# Side-chain preferences of a minibinder for an AsnC family regulator

## The target and its site

The target was an AsnC family transcriptional regulator from Ignicoccus, possibly a single domain of the full protein.

Target sequence: MPVEALVFMTVEPAAVTEIPEKLKKIEGVKEIYEVTGTYDFVIKMEGENYTELARVLREKVLKLPGVKRTTTSFIVAKHL

The site combined a helical surface, running from Y50 to L62, with the neighbouring strand and loops from V67 to V76 and with V3 near the N-terminus. The starting design, a helical minibinder of 85 residues, met it through helices 2 and 3.

Starting sequence: SRARLYRIARELLEEYARILRNEYGVSDEEIRDNFLILMDEFDEFVDEIMENEEELSEEEMEREAREFLNEHFQNFVRFVRARQQ

The predicted pose of the binder on its target:
């Protein structure tokens, strides 16, 4: 079954404008929201399975210059 | 100290791995992937808590570390259980 996650991300101030363009290039990144509050972005990711999503997250998303902190919430159910 | 926080993480991850494997049948590959994500996020947590060490006792820092690790573990268990239904 496909796996989906929401990644809540903070970034260095200098990276705010570059991060969305770099995220768009990553396969598996499906939605990118710039948000108010504690985080700078919320990103929806999809993968064929947990292992594939985890690898993309760690190897591509978390390695982007300027990423400070993430919190990853895997989607267990959609109610719409 | 940083060393103590990482010792706590090592001990808890050993216990978490036993539970995930024996009680939930999670593969070693998925346990490894989950733990790598957890440790990446824990590294940032440790950096933040150590920047504020003057405001927290060693005991308070250790309690917060245990809570951080357990919350991540419980979230993964919830994910695993939902997948098995």
């Amino acid at each position: 079954m496909p796996v989906e996650a929401l990644v809540f991300m903070t970034v260095e101030p200098a990276a705010v404008t570059e991060i969305p363009e770099k995220l768009k290039k990553i396969e598996g990144v499906k939605e990118i929201y710039e948000v108010t509050g504690t985080y700078d972005f919320v990103i929806k990711m999809e993968g064929e399975n947990y292992t594939e999503l985890a690898r993309v997250l760690r190897e591509k998303v978390l390695k982007l210059p300027g990423v400070k902190r993430t919190t990853t919430s895997f989607i267990v159910a959609k109610h719409l | 100290s940083r060393a103590r926080l990482y010792r706590i993480a090592r001990e808890l991850l050993e216990e978490y791995a036993r539970i995930l494997r024996n009680e939930y049948g999670v593969s070693d590959e998925e346990i490894r992937d989950n733990f790598l994500i957890l440790m990446d996020e824990f590294d940032e947590f440790v950096d933040e808590i150590m920047e504020n060490e003057e405001e927290l006792s060693e005991e308070e820092m250790e309690r917060e570390a245990r809570e951080f690790l357990n919350e991540h573990f419980q979230n993964f268990v919830r994910f695993v259980r939902a997948r098995q239904q």

All structures and binding effects described here were predicted by computation, and none was measured in the laboratory. Each mutant was built from, and compared with, the best design so far, called the template. Substitutions always refer to the binder, and the other chain's residues are marked "target".

## Helix 2 and the target strand

The first mutant was E41S+E48F. E41 had hydrogen-bonded to target T72, and E48 had formed a salt bridge with target R69. Per the model, the pair probably lowered affinity. No reliable pose emerged, so any explanation is uncertain, but both carboxylates facing the strand were gone.

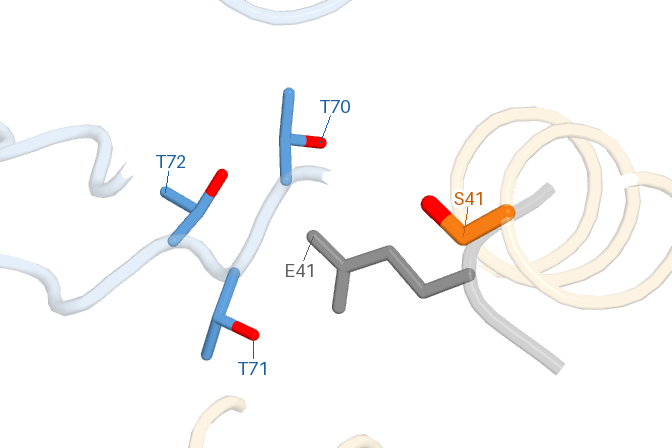
E41S beside target T70, T71 and T72, with the old side chain gray, the new one orange and target residues blue. In every panel, a dashed line is a polar contact in that particular model; the discussion ignores those that don't recur across predictions.

In I37L+E44F, the isoleucine had rested on target A54, L57 and R58, and the glutamate on target K68 and R69. Introduced into the template, these substitutions produced a large predicted gain in binding, and both were carried forward. L37 kept target L57 and R58, while F44 reached target L62 and V67 as well as K68 and R69. The ring plausibly covered a nonpolar patch that glutamate had left unused, although its contribution was not separated from that of L37.

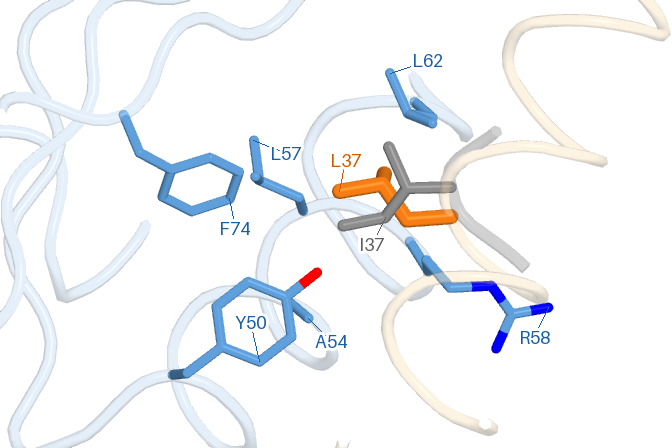
I37L among target Y50, A54, L57, R58, L62 and F74.

N34L+L37I+D40N+R83Y changed a hydrogen-bond partner of target Y50, the new leucine, a salt-bridge partner of target R58 and an arginine that grazed target Y50. This variant was predicted to lose much of the template's affinity. It could not be placed with confidence. Neutralizing D40 or restoring a β-branched residue at 37 may have contributed.

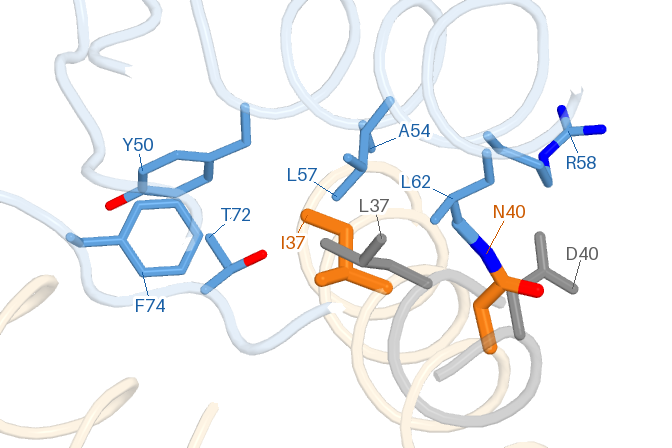
L37I and D40N near target A54, L57, R58 and L62.

D33Q+D40I+F44H+F79M altered residues along the whole interface. D33 had hydrogen-bonded to target T51, D40 had paired with target R58, F44 had covered the patch at target L62, and F79 had lain against target V3, Y50, F74 and V76. Predicted binding was, tentatively, reduced. The binder shifted: Q33 met target Y50, I40 touched target R58 without a salt bridge, H44 kept less packing, and M79 lost target V3. Several weakened contacts probably shared the cost.

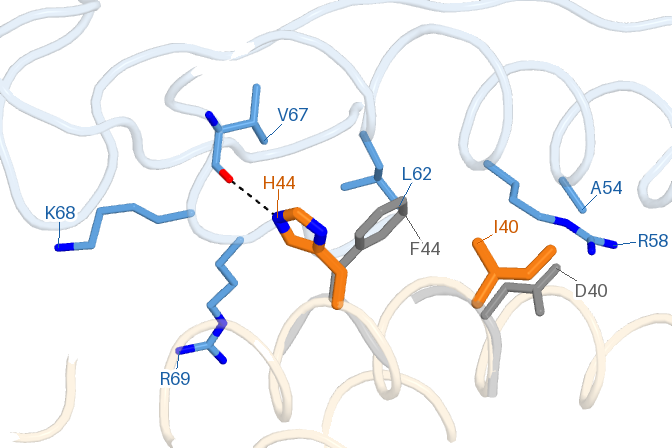
F44H and D40I near target R58, L62 and V67, with the old binder laid onto the new pose.

D40Y+E41N+F44S+E48K replaced the partner of target R58 and the three residues that faced the strand. Per the model, it probably lowered affinity sharply. Y40 hydrogen-bonded to the backbone of target L62, but N41 and S44 hardly reached the target, and K48 made no lasting contact. One new bond apparently could not offset the loss of two salt bridges, the E41 hydrogen bonds and the aromatic packing.

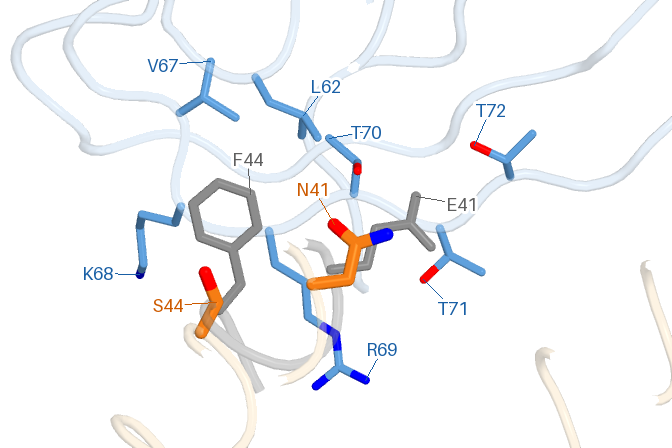
E41N and F44S facing target L62 and V67 through T72.

## The interface margins and target Y50

F35L+F45V involved two peripheral phenylalanines: F35 had no steady partner on the target, and F45 only brushed target R69. In the template, the pair produced a gain in modelled binding, and both substitutions were retained. The contacts stayed the same and did not explain the result. Smaller side chains may have let the binder's own helices fit together better.

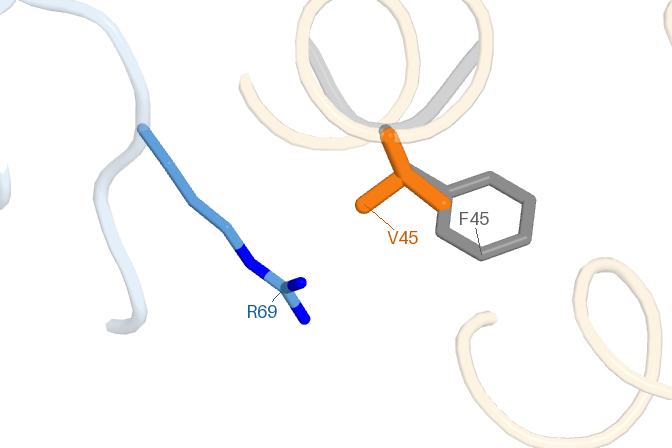
F45V beside target R69.

N34A+F76Y changed two residues that touched target Y50, one of them, N34, through a hydrogen bond. The variant was expected to keep about the template's affinity and was not adopted. A34 and Y76 both still lay against the tyrosine, and L37 gained target F74. The hydrogen bond therefore seemed dispensable.

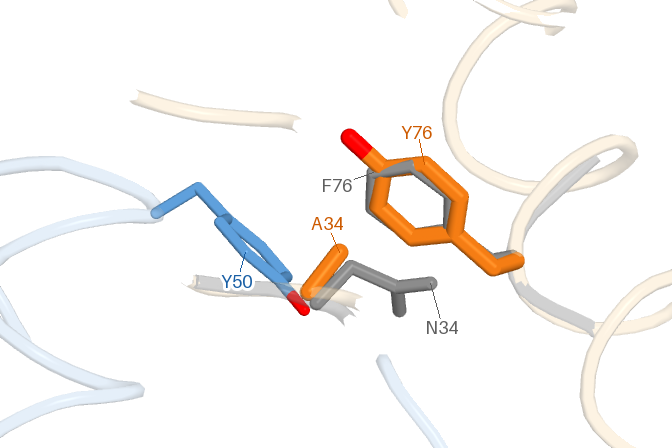
N34A and F76Y around target Y50.

In L36Q+L37A+F44E+H72Q, both leucines had touched target R58, L37 had also met target L57, F44 had spanned the nonpolar patch, and H72 had lacked a steady contact. Predicted binding was, tentatively, much reduced. Q36 hydrogen-bonded to target R58 and Q72 to the backbone of target T72. However, A37 lost target L57, E44 kept only target K68, and E41 loosened its hold on the strand. The added polar bonds seemed a poor exchange for hydrophobic packing.

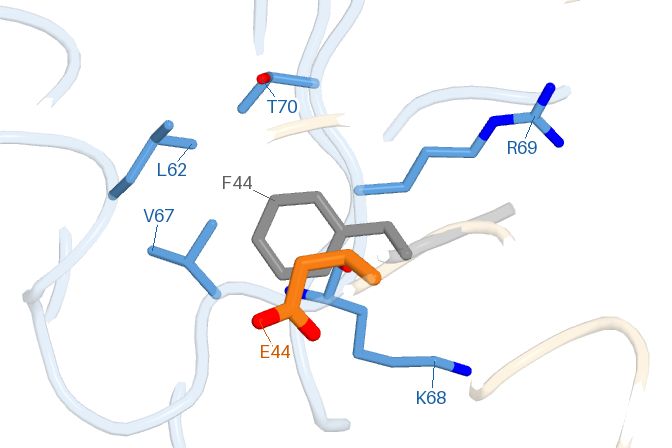
F44E against target L62, V67, K68, R69 and T70.

E29R+V45S+F79V+A82R replaced a salt-bridge partner of target R55, the marginal valine, and two helix 3 residues that touched target V76. Per the model, it probably lowered affinity substantially. R29 met target T51 instead, S45 had no steady contact, and R82 stayed on target V76. V79 no longer reached target V3 or Y50. The smaller side chain at 79 and the charge reversal near target R55 were both plausible causes.

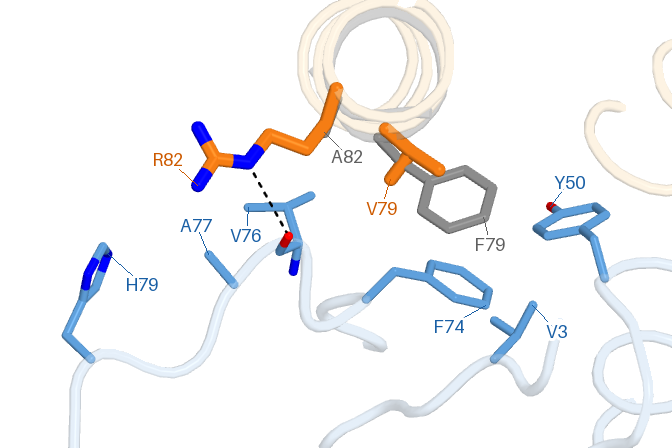
F79V and A82R near target V3, Y50, F74 and V76.

In E41M+V45I+F76Y+R83Y, the main contacts at stake were the hydrogen bonds from E41 to target T70 and T72; the other residues had touched target R69 or Y50. The combination produced a predicted loss in binding. I45 leaned on target R69 and Y83 bonded to the backbone of target P2, but M41 only skimmed the surface. Methionine probably could not stand in for a carboxylate among threonine hydroxyls and exposed backbone.

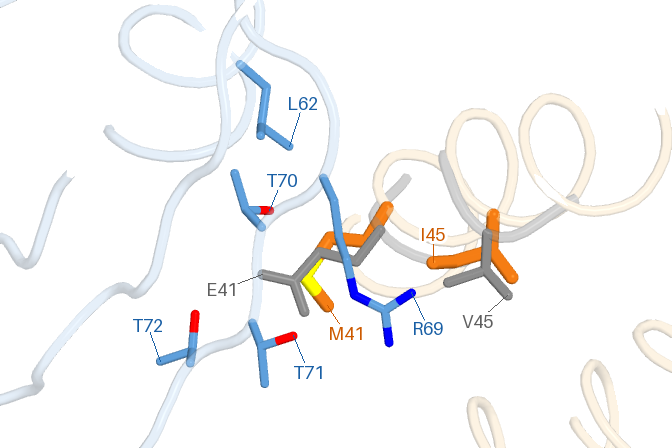
E41M and V45I beside target L62 and R69 through T72.

E14R+N34A combined a charge reversal on helix 1, away from steady target contact, with removal of the amide that bonded to target Y50. The variant was predicted to keep roughly the same affinity, and the template stood. R14 found no partner, A34 touched target Y50, and L37 again gained target F74, supporting the view that alanine was tolerated at 34.

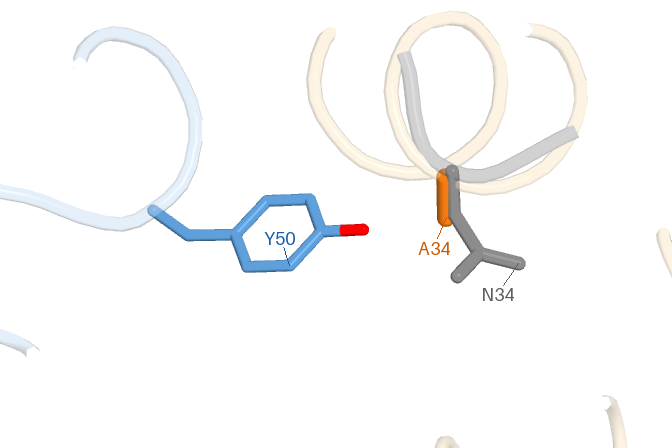
N34A beside target Y50.

N34A+L36G+L38I+F76Y joined the two substitutions at target Y50 to changes at L36, which had rested on target R58, and L38, which had no steady target contact. Predicted binding was, tentatively, improved, and this mutant became the template. G36 kept the backbone hydrogen bond to target R58, D40 now packed against that arginine, D33 gained a salt bridge with target R55, and L37 reached target F74. Because N34A+F76Y had been neutral, the gain probably required L36G, L38I or both. Removing the leucine at 36 may have let the helix settle more closely.

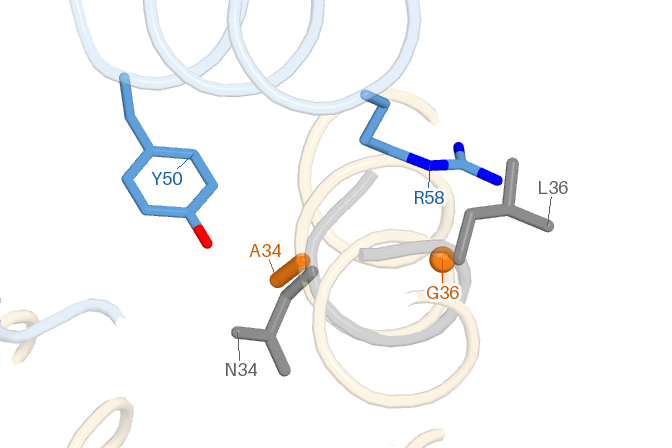
N34A and L36G near target Y50 and R58.

## The start of helix 2 and the target arginines

In E30P+F68R, the glutamate had lain against target Y50 and the phenylalanine had grazed target R69. Per the model, the pair probably lowered affinity. P30 made little contact, R68 brought positive charge close to target R69, and both E29 and D33 lost their salt bridges with target R55. Repulsion, or a disturbance of the helix by proline, could have been responsible.

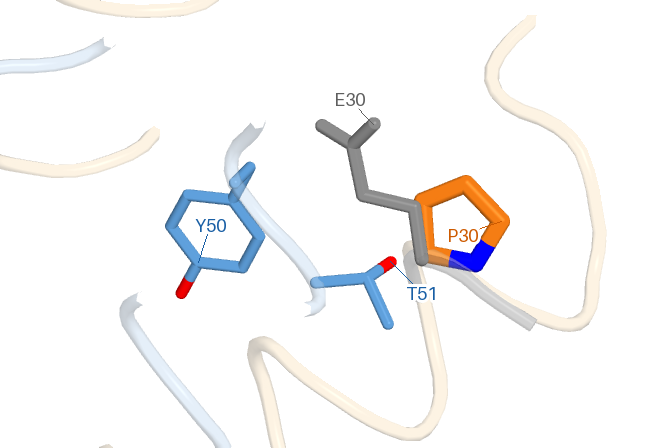
E30P near target Y50 and T51.

D40P+F68W replaced the salt-bridge partner of target R58 and the same peripheral phenylalanine. It produced a large loss in modelled binding. W68 remained marginal, while P40 touched target L62 instead of R58. The G36 hydrogen bond and both bridges to target R55 also disappeared, suggesting that a proline in mid-helix had distorted the binding surface as well as removing a charge.

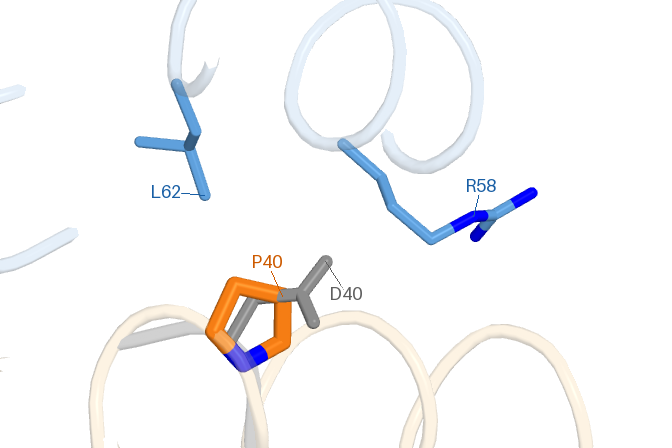
D40P beside target R58 and L62.

E30R+R78E reversed the charges of one residue on target Y50 and another at the edge of target V76. This variant was expected to lose affinity. Neither new side chain held a contact, and the bridges to target R55 again broke. An arginine among the binder's acidic residues may have weakened their attraction to this basic part of the target.

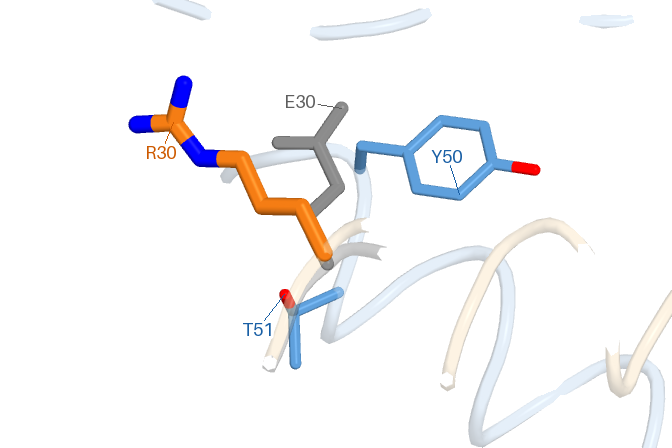
E30R near target Y50 and T51.

E30V+A34D exchanged two residues that had both touched target Y50. Predicted binding was, tentatively, unchanged, and the template was kept. V30 only brushed target T51, but D34 packed against target Y50 and took over the hydrogen bond to target T51 from D33. The new carboxylate may have compensated for the one removed. E29 lost its salt bridge, so that contact did not seem essential.

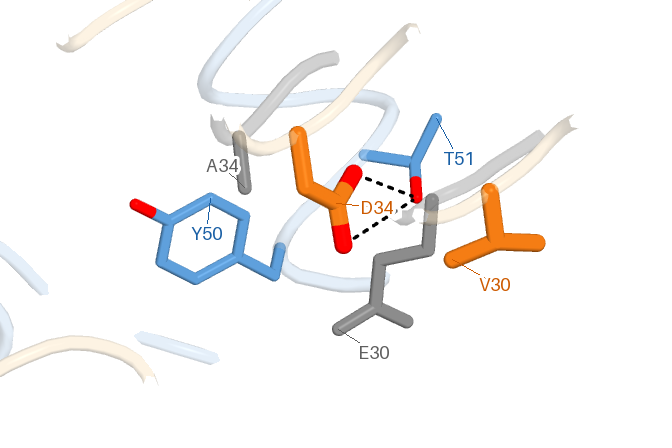
A34D and E30V beside target Y50 and T51.

## The aromatic contacts and their surroundings

D33T+D40E+F44Y+F79H altered the aspartates paired with target R55 and R58, along with the phenylalanines at target L62 and F74. Per the model, it probably lowered affinity greatly. T33 made only glancing contacts, and E40 formed no salt bridge despite keeping its charge. Y44 hydrogen-bonded to target K68 but left target L62 and V67, while H79 lost target V76. These positions seemed sensitive to length and polarity, though no substitution was tested alone.

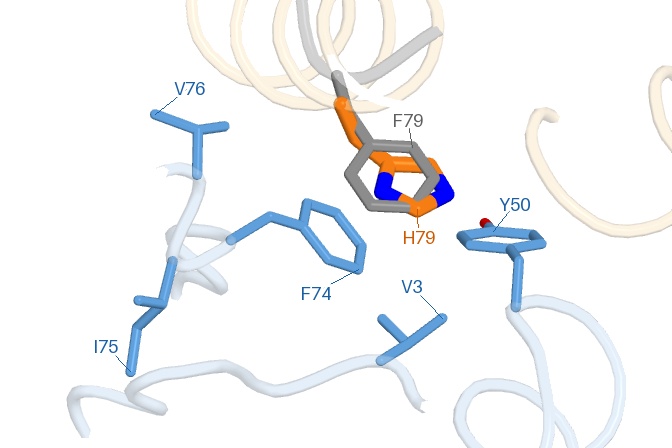
F79H among target V3, Y50, F74, I75 and V76.

A34Q+V45F enlarged the alanine on target Y50 and restored the phenylalanine near target R69. The pair produced a large predicted loss in binding. Q34 gained a hydrogen bond to target Y50, and F45 had no steady contact, so the contacts offered little explanation. Together with F35L+F45V, the result hinted that phenylalanine at 45 fitted the binder poorly.

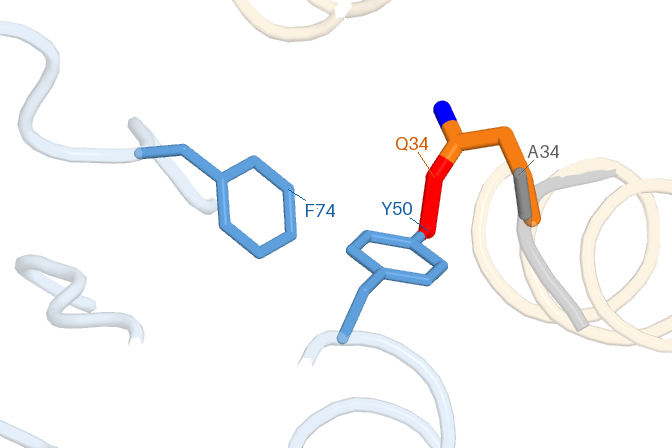
A34Q near target Y50 and F74.

E30Q+D33E+A34F+F44W changed three residues around target Y50, T51 and R55, plus the ring on the nonpolar patch. The variant was predicted to lose much of its affinity. Q30 lost contact, F34 stayed on target Y50, and E33 kept target T51 but not R55. W44 touched only target K68 and R69, suggesting that the larger ring could not sit where phenylalanine had.

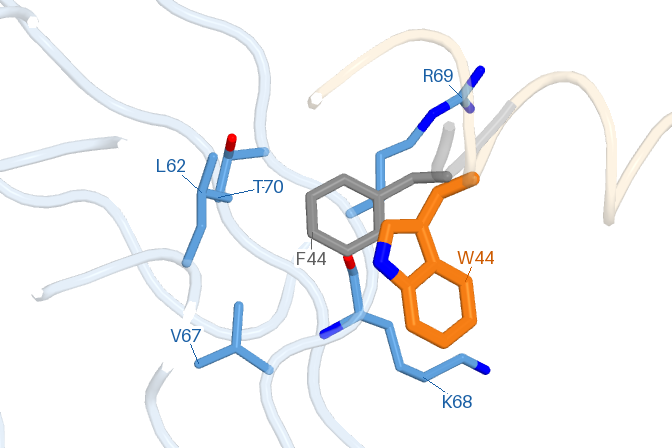
F44W against target L62, V67, K68, R69 and T70.

## What the target wants from a binder

The best design carried N34A+F35L+L36G+L37's parent change I37L+L38I+E44F+F45V+F76Y. Its interface was modelled with confidence, and its predicted binding far exceeded that of the starting design.

Final sequence: SRARLYRIARELLEEYARILRNEYGVSDEEIRDALGLIMDEFDFVVDEIMENEEELSEEEMEREAREFLNEHFQNYVRFVRARQQ

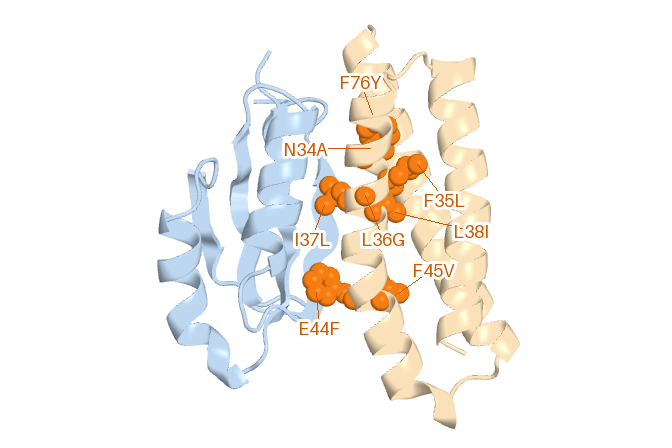
The final complex, with the target pale blue, the binder pale orange and side chains that differ from the start as orange spheres.

The predictions favored three hydrophobic anchors: leucine at 37 on target L57, R58 and F74; phenylalanine at 44 on target L62, V67 and the adjoining strand; and phenylalanine at 79 against target V3, Y50, F74 and V76. Around them, they favored aspartate at 33 and 40 for target R55 and R58, glutamate at 41 for target T70 and T72, and glutamate at 48 for target R69. Small residues suited 34, 36 and 45, and either phenylalanine or tyrosine served at 76.

Most of these preferences were inferred from combined substitutions. With that caveat, the predictions argued against proline in helix 2, positive charge near the target's arginines, phenylalanine at 45, and smaller, larger or more polar replacements for the anchors, even when these brought a new hydrogen bond.